# Minibinder variants against the Streptomyces K structural protein

Target, the K structural protein from Streptomyces: MSAPSAHPRHGRRFGVDIQPITSTETVTADRAWLMNLHGSGMNTTITLDVTKFTSGTHYVAASGPLMPYHRFKSGLPLGRLTASGLYAPYKADATDGSEVLAGLLATETTFNPTTTKVAAALLVHGQVKTAKLPVALTVPAAEDRTDSIVFTA

Starting binder: SEENRRRFERIVAEMLAELEGLSPEDEAAKREVIEAYWEEAYDAGLITVEKEGWVEYWLWYLAQ

Modelled complex:
Amino acid sequence: MSAPSAHPRHGRRFGVDIQPITSTETVTADRAWLMNLHGSGMNTTITLDVTKFTSGTHYVAASGPLMPYHRFKSGLPLGRLTASGLYAPYKADATDGSEVLAGLLATETTFNPTTTKVAAALLVHGQVKTAKLPVALTVPAAEDRTDSIVFTA
Amino acid sequence: SEENRRRFERIVAEMLAELEGLSPEDEAAKREVIEAYWEEAYDAGLITVEKEGWVEYWLWYLAQ
């Protein structure tokens, strides 16, 4: 067992010391659902399965060659598909893993219209106004979620 | 400007007309045409969109 009793990283001023995690992250108008922020670097990197999402409901389609990207709405509730490990819209009545709430799409996310997999950031902590999410969410019971978000009215 | 808008619209119309002449299954030919017109519009200063965005938009548009 090679878990040395740890520790030589404590107190190292070089490299880790004073880069305090910024406790203030500017909340933009497109994240009105986010009440409490901070913990920049708290998001998990994930991959969305675009084929599971619906234009209009989940993303705004490209509007022309000068605005050529689709754009996922921030705050979408997401679940992880057990077969692929990719993320899809949370659906309480699903049986593919997306019936377990994993978190929210942390930021508005653009992608090429022909793309089927999109890298994204998953927010798993924070305080959130449920009514301001881009789609309706009935917050599931604890056994049906893996996030640590506090949802409020 | 109005002149730039008309020039841009002409480029798009010409591109679409050329694309109509291609076999629907010939993805390489379609991409080549779309890239050539991107180059014309970009070099003329009519657009700032990156080539990938332009190409993927039009390929998606044509598949609708």
């Amino acid at each position: 067992m090679s878990a040395p009793s740890a520790h030589p990283r404590h107190g190292r001023r070089f490299g880790v010391d004073i880069q305090p995690i910024t406790s203030t992250e500017t909340v933009t108008a497109d994240r009105a659902w986010l009440m409490n922020l901070h913990g920049s670097g708290m998001n998990t990197t994930i991959t969305l399965d675009v084929t599971k999402f619906t234009s209009g409901t989940h993303y705004v389609a490209a509007s022309g060659p000068l605005m050529p990207y689709h754009r996922f709405k921030s705050g979408l509730p997401l679940g992880r598909l057990t077969a692929s490990g990719l993320y899809a819209p949370y659906k309480a009545d699903a049986t593919d893993g997306s019936e377990v709430l994993a978190g929210l799409l942390a930021t508005e996310t653009t992608f090429n219209p022909t793309t089927t997999k999109v890298a994204a950031a998953l927010l798993v902590h924070g305080q959130v106004k449920t009514a301001k999410l881009p789609v309706a969410l009935t917050v599931p019971a604890a056994e049906d979620r893996t996030d640590s978000i506090v949802f409020t009215a | 400007s109005e002149e730039n808008r008309r020039r841009f619209e002409r480029i798009v119309a010409e591109m679409l007309a050329e694309l109509e002449g291609l076999s629907p299954e010939d993805e390489a030919a379609k991409r080549e045409v779309i890239e050539a017109y991107w180059e014309e519009a970009y070099d003329a200063g009519l657009i700032t969109v990156e080539k990938e965005g332009w190409v993927e938009y039009w390929l998606w548009y044509l598949a609708q």

All structures here were modeled, so every effect on binding is a prediction rather than a measurement.

1. The first variant combined binder mutations I47V, E50A, E56L and W58F. I47 had packed on target L66 and W58 on P65, E56 had touched N112 and hydrogen-bonded to T114, and E50 had no steady contact. The predicted result was a regression from the starting design. The packing survived, but the pose shifted, L56 could not bond to T114, and binder E52 lost its bond to N112. Those losses may explain the decline.

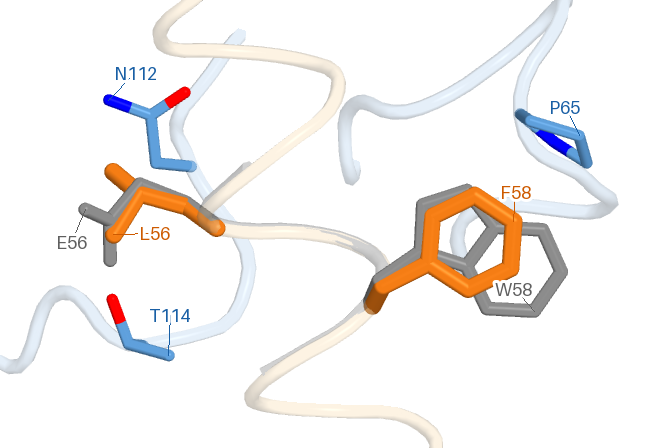
E56L and W58F near target P65, N112 and T114, with the old binder overlaid on the new pose (old side chains gray, new orange, target blue). Throughout, dashed lines are the polar contacts of just the one model drawn; the description keeps to bonds found in a majority of the models.

2. Y57F removed the hydroxyl from a helix 3 ring lying against target A62, G64, P65 and P68. Introduced into the running best, it produced essentially no net change in predicted binding and was not kept. F57 touched the same residues in a different pose, suggesting that the hydroxyl was dispensable.

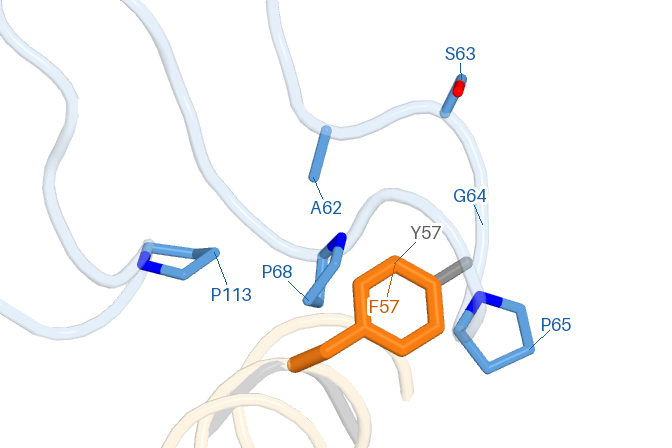
Y57F with target A62, G64, P65 and P68.

3. W54Y put a smaller aromatic in place of a helix 3 tryptophan resting on target P65. The mutation was predicted to favor complex formation and entered the running best. Y54 still met P65, in a shifted pose. Aromatic faces pack well against proline, but the contacts did not reveal why tyrosine did better.

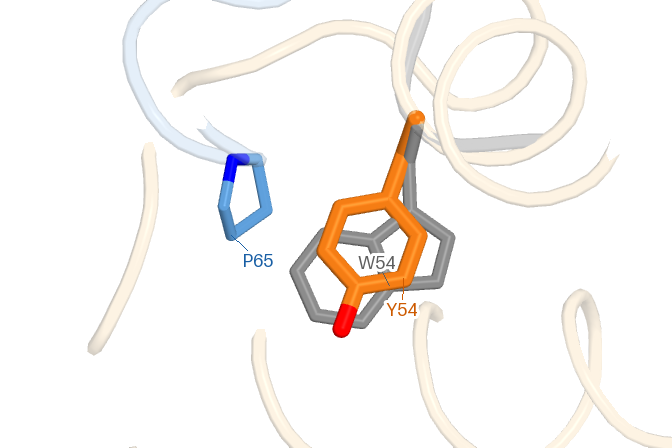
W54Y beside target P65.

4. Y54Q, Y57H and L59I all fell in helix 3. Y54 had touched target P65, Y57 had covered A62, G64, P65 and P68, and L59 had no steady partner. Owing to these mutations, the modeled complex weakened sharply. No reliable pose emerged, perhaps because more polar side chains suited the nonpolar proline loop poorly.

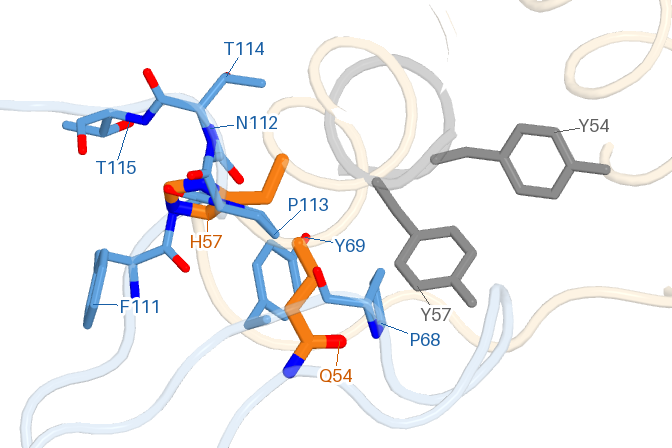
Y57H and Y54Q overlaid on the earlier pose, near target P68, Y69 and P113.

5. W60A cut back the helix 3 indole that lay against target H70 and P113. Carrying it, the binder formed a far weaker predicted interaction than the running best and could not be placed with confidence. A methyl group presumably could not replace the broad surface spanning those two rings.

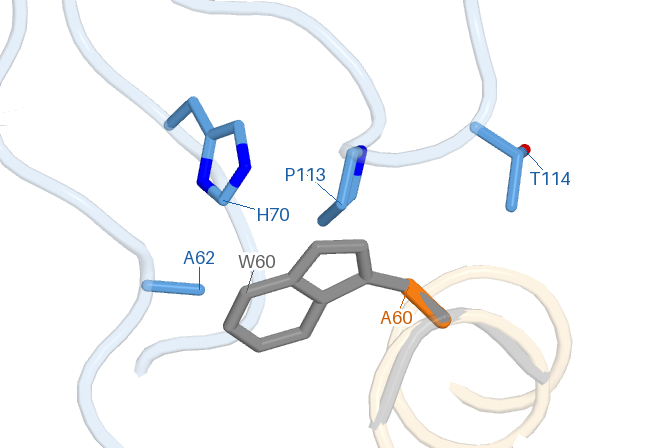
W60A overlaid on the earlier pose, near target H70 and P113.

6. A28E, E56S and Y57F came together. A28, in helix 2, had no steady contact, E56 had touched target N112 and bonded to T114, and Y57 had lain on the loop around P65. The predicted result was an improvement, and all three joined the running best. S56 preserved the glutamate's contacts and added a hydrogen bond to the T114 backbone, F57 kept the packing, and E28 found no steady partner. The short serine may have fitted closer to the target's main chain, though its effect was not isolated.

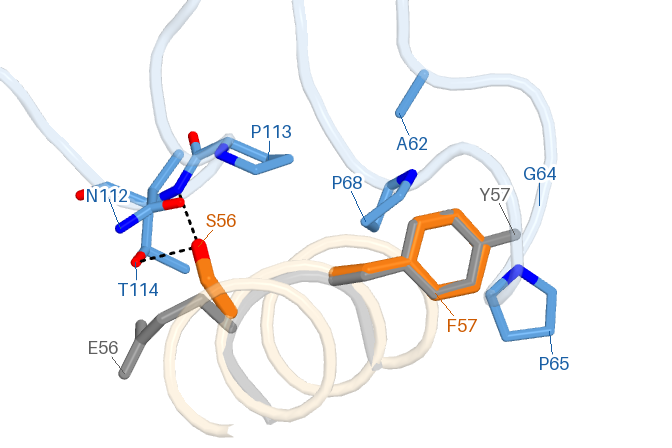
Y57F and E56S with target P65, P68, N112 and T114.

7. Y42V, E50D and Y61E altered helix 2, the following loop and helix 3, respectively. E50 had grazed target Y69, and neither binder tyrosine had a steady contact. Introduced into the running best, the set produced a large predicted loss in binding. The pose became uncertain, and the sparse earlier contacts offered no explanation.

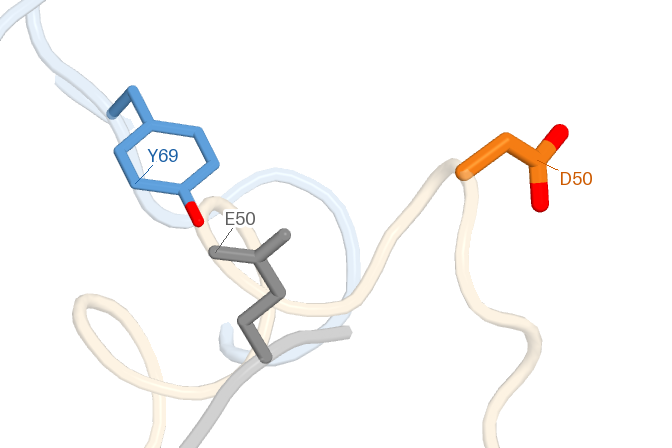
E50D overlaid on the earlier pose, beside target Y69.

8. Y54F, S56R and W60E changed the binder residues that had touched target P65, N112 and T114, and H70 and P113, respectively. Together they were predicted to disfavor complex formation. In a different pose, F54 moved to target Y69, while R56 and E60 held no steady contacts. Charged replacements probably matched neither the serine's close bonding nor the indole's flat surface.

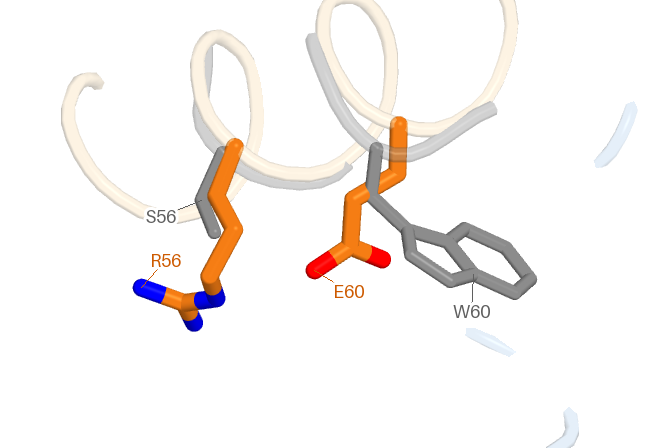
W60E and S56R, with the old binder overlaid on the new pose and no target residue close enough to draw.

9. The next variant carried F8I, G53W, W58K and W60Y. F8, in helix 1, had packed on target P65 and L66, W58 on P65, and W60 on H70 and P113, while G53 had skimmed P68, Y69 and N112. Owing to the combination, the modeled complex weakened greatly, with no dependable pose. Lost aromatic packing or crowding at binder position 53 could each have contributed.

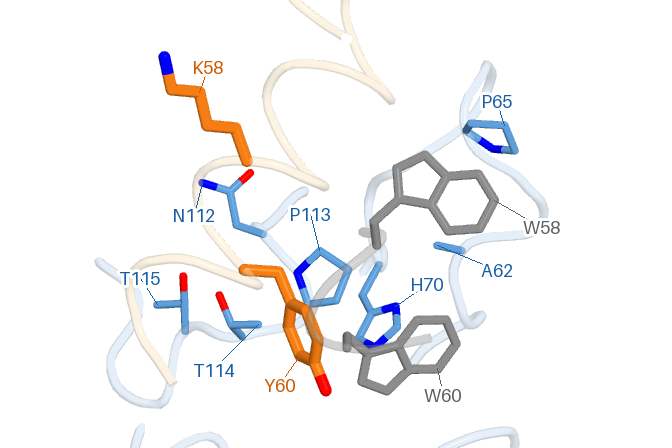
W60Y and W58K overlaid on the earlier pose, near target P65, H70 and P113.

10. Y61E was tested alone, at a helix 3 position without steady target contact. Carrying it, the binder formed a far weaker predicted interaction than the running best. No trustworthy pose remained, so this mutation could have sufficed to spoil variant 7. The contacts did not explain it; the tyrosine may have supported the binder's own fold.

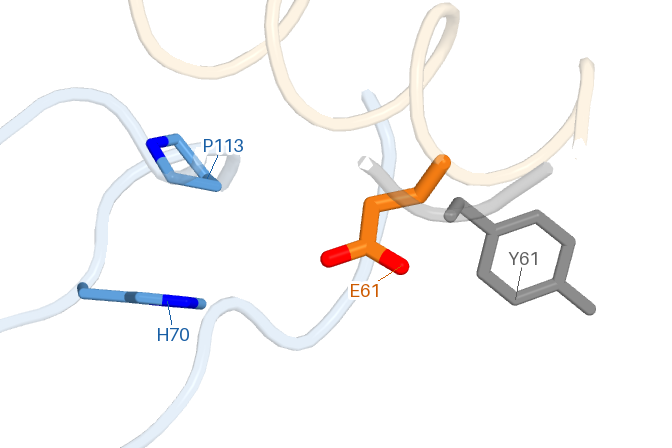
Y61E overlaid on the earlier pose, near target H70 and P113.

11. F57M exchanged the ring on target A62, G64, P65 and P68 for a flexible hydrophobic chain. The predicted result was a steep regression from the running best, with no settled pose. Since both tyrosine and phenylalanine had served here, the site appeared to need ring shape as well as hydrophobicity.

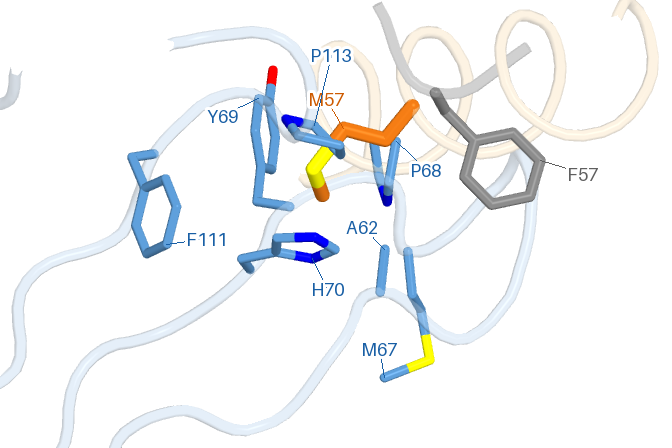
F57M overlaid on the earlier pose, near target A62 and P68.

12. V49I added one carbon to a binder loop residue nestled against target L66 and P68. Introduced into the running best, it produced a large loss in predicted binding. The pose shifted and I49 had no steady contact, suggesting little spare room around the valine.

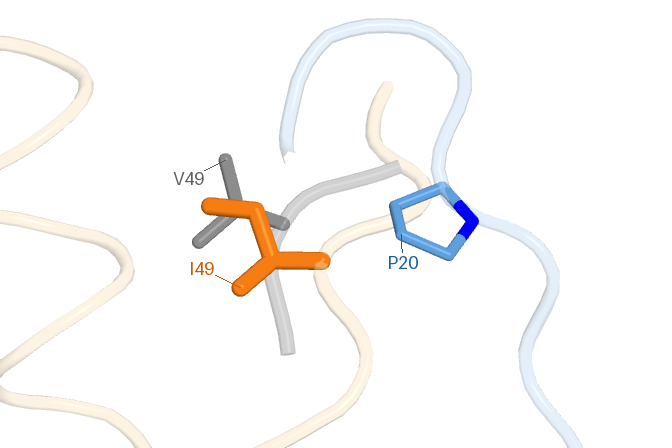
V49I near target P20, with the old binder overlaid on the new pose.

13. I47P, V49I, F57W and L59E were combined. I47 had touched target L66, V49 had met L66 and P68, F57 had covered the loop around P65, and L59 had brushed T114. The set was predicted to strongly disfavor complex formation and gave no credible pose. V49I had already been costly alone, so the other mutations could not be judged.

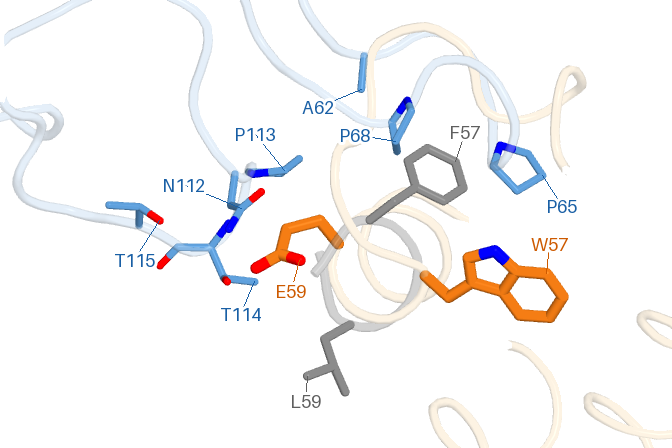
F57W and L59E overlaid on the earlier pose, near target P65, P68 and T114.

14. This variant carried R6E, Y42V, I47L and E50D. R6 and Y42 had no steady contacts, I47 had packed on target L66, and E50 had grazed Y69. Owing to these mutations, the modeled complex strengthened, and all four entered the running best. D50 hydrogen-bonded to target Y69, L47 only brushed P65 and L66, and E6 and V42 remained without steady partners. The shorter acid may have presented its carboxylate better, although no mutation could be credited alone. The success of Y42V and E50D here further implicated Y61E in variant 7.

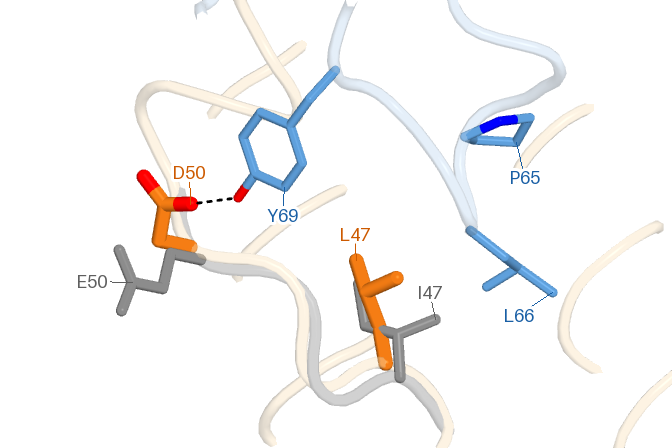
E50D and I47L with target P65, L66 and Y69.

15. L46F, S56W, W58L and W60V followed. L46 had skimmed target L66, S56 had touched N112 and bonded to T114, W58 had rested on P65, and W60 on A61, H70 and P113. Carrying them, the binder formed a much weaker predicted interaction than the running best. In a different pose, W56 packed on P113 and T114 without hydrogen bonds, L58 kept P65, and F46 and V60 lacked steady contacts. The new packing apparently could not offset what was lost.

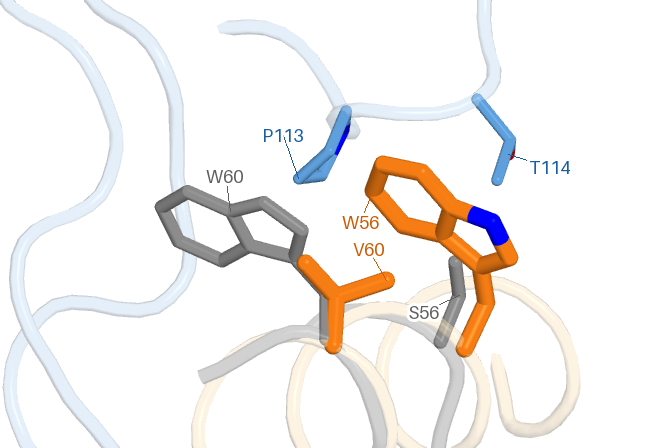
S56W and W60V near target P113 and T114, with the old binder overlaid on the new pose.

16. F8M, E52Q, W58F and L59Q were made together. F8 had packed on target P65 and L66 and W58 on P65, while E52 and L59 had lightly touched N112 and T114, respectively. The predicted result was a severe regression from the running best. The pose shifted, M8 lost steady contact, F58 only grazed P65, and S56 lost its bond to the T114 backbone, while both glutamines kept the light contacts. Thinner packing around P65 may have unseated helix 3.

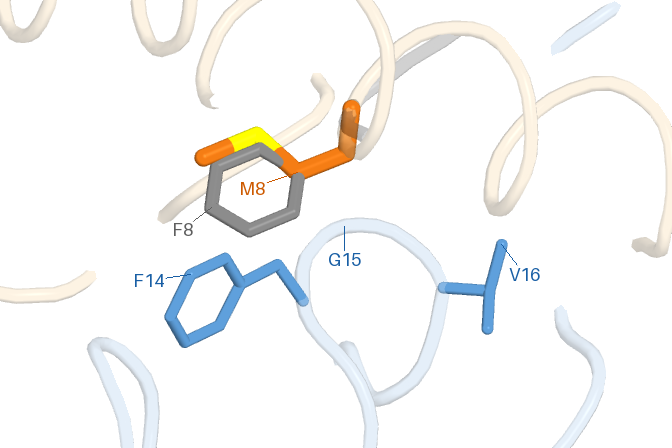
F8M near target F14, G15 and V16, with the old binder overlaid on the new pose.

17. Y54F, S56E, F57Y and W60Y all lay in helix 3. Y54 had touched target P65, S56 had met N112 and bonded to T114, F57 had covered the loop around P65, and W60 had spanned A61, H70 and P113. Introduced into the running best, they produced a large predicted loss in binding. Most contacts persisted, but E56 lacked the bond to the T114 backbone and Y60 missed A61. These modest differences only partly explained so large a drop.

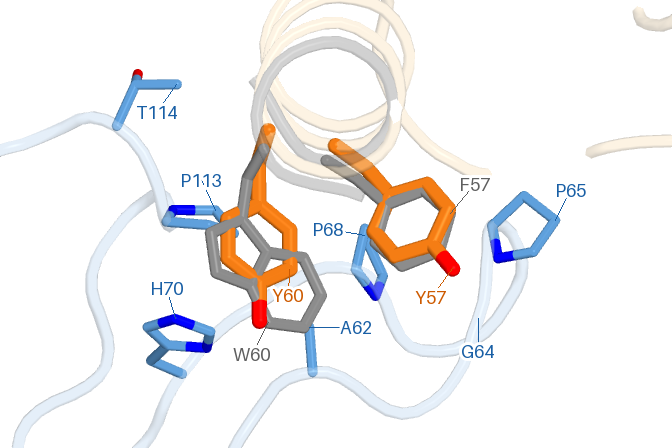
F57Y and W60Y with target P65, P68, H70 and P113.

Variant 14 was the best overall, carrying R6E, A28E, Y42V, I47L, E50D, W54Y, E56S and Y57F. Its predicted binding was far better than that of the starting design, and its interface was modeled with confidence.

Final binder: SEENRERFERIVAEMLAELEGLSPEDEEAKREVIEAYWEEAVDAGLLTVDKEGYVSFWLWYLAQ

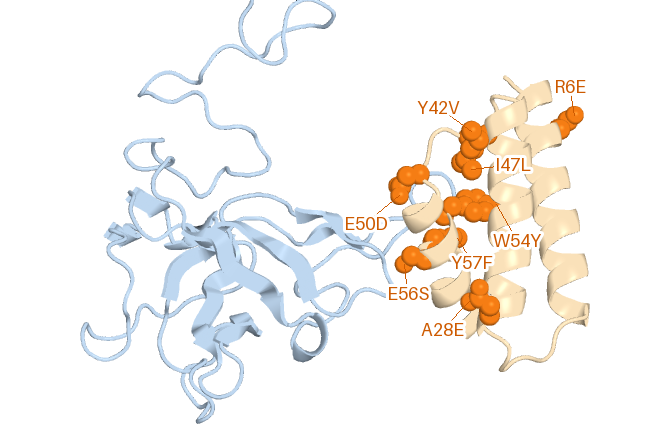
The final complex, with the target pale blue, the binder pale orange and side chains that differ from the start as orange spheres.

The predictions favored aromatic cover for the target's loop around P65, from binder F8, Y54, F57 and W58, with a compact V49 against target L66 and P68. Tyrosine outperformed tryptophan at binder position 54, and position 57 accepted phenylalanine or tyrosine. Binder W60 supplied a broad ring against target A61, H70 and P113, and every variant replacing it fared worse. Short polar residues, binder S56 and D50, hydrogen-bonded to target T114 and Y69, respectively, though each arrived with other mutations. The clearest changes to avoid were shrinking binder W60 to alanine, replacing the ring at 57 with methionine, enlarging V49, and putting an acid in place of Y61, even though that tyrosine had no steady contact with the target.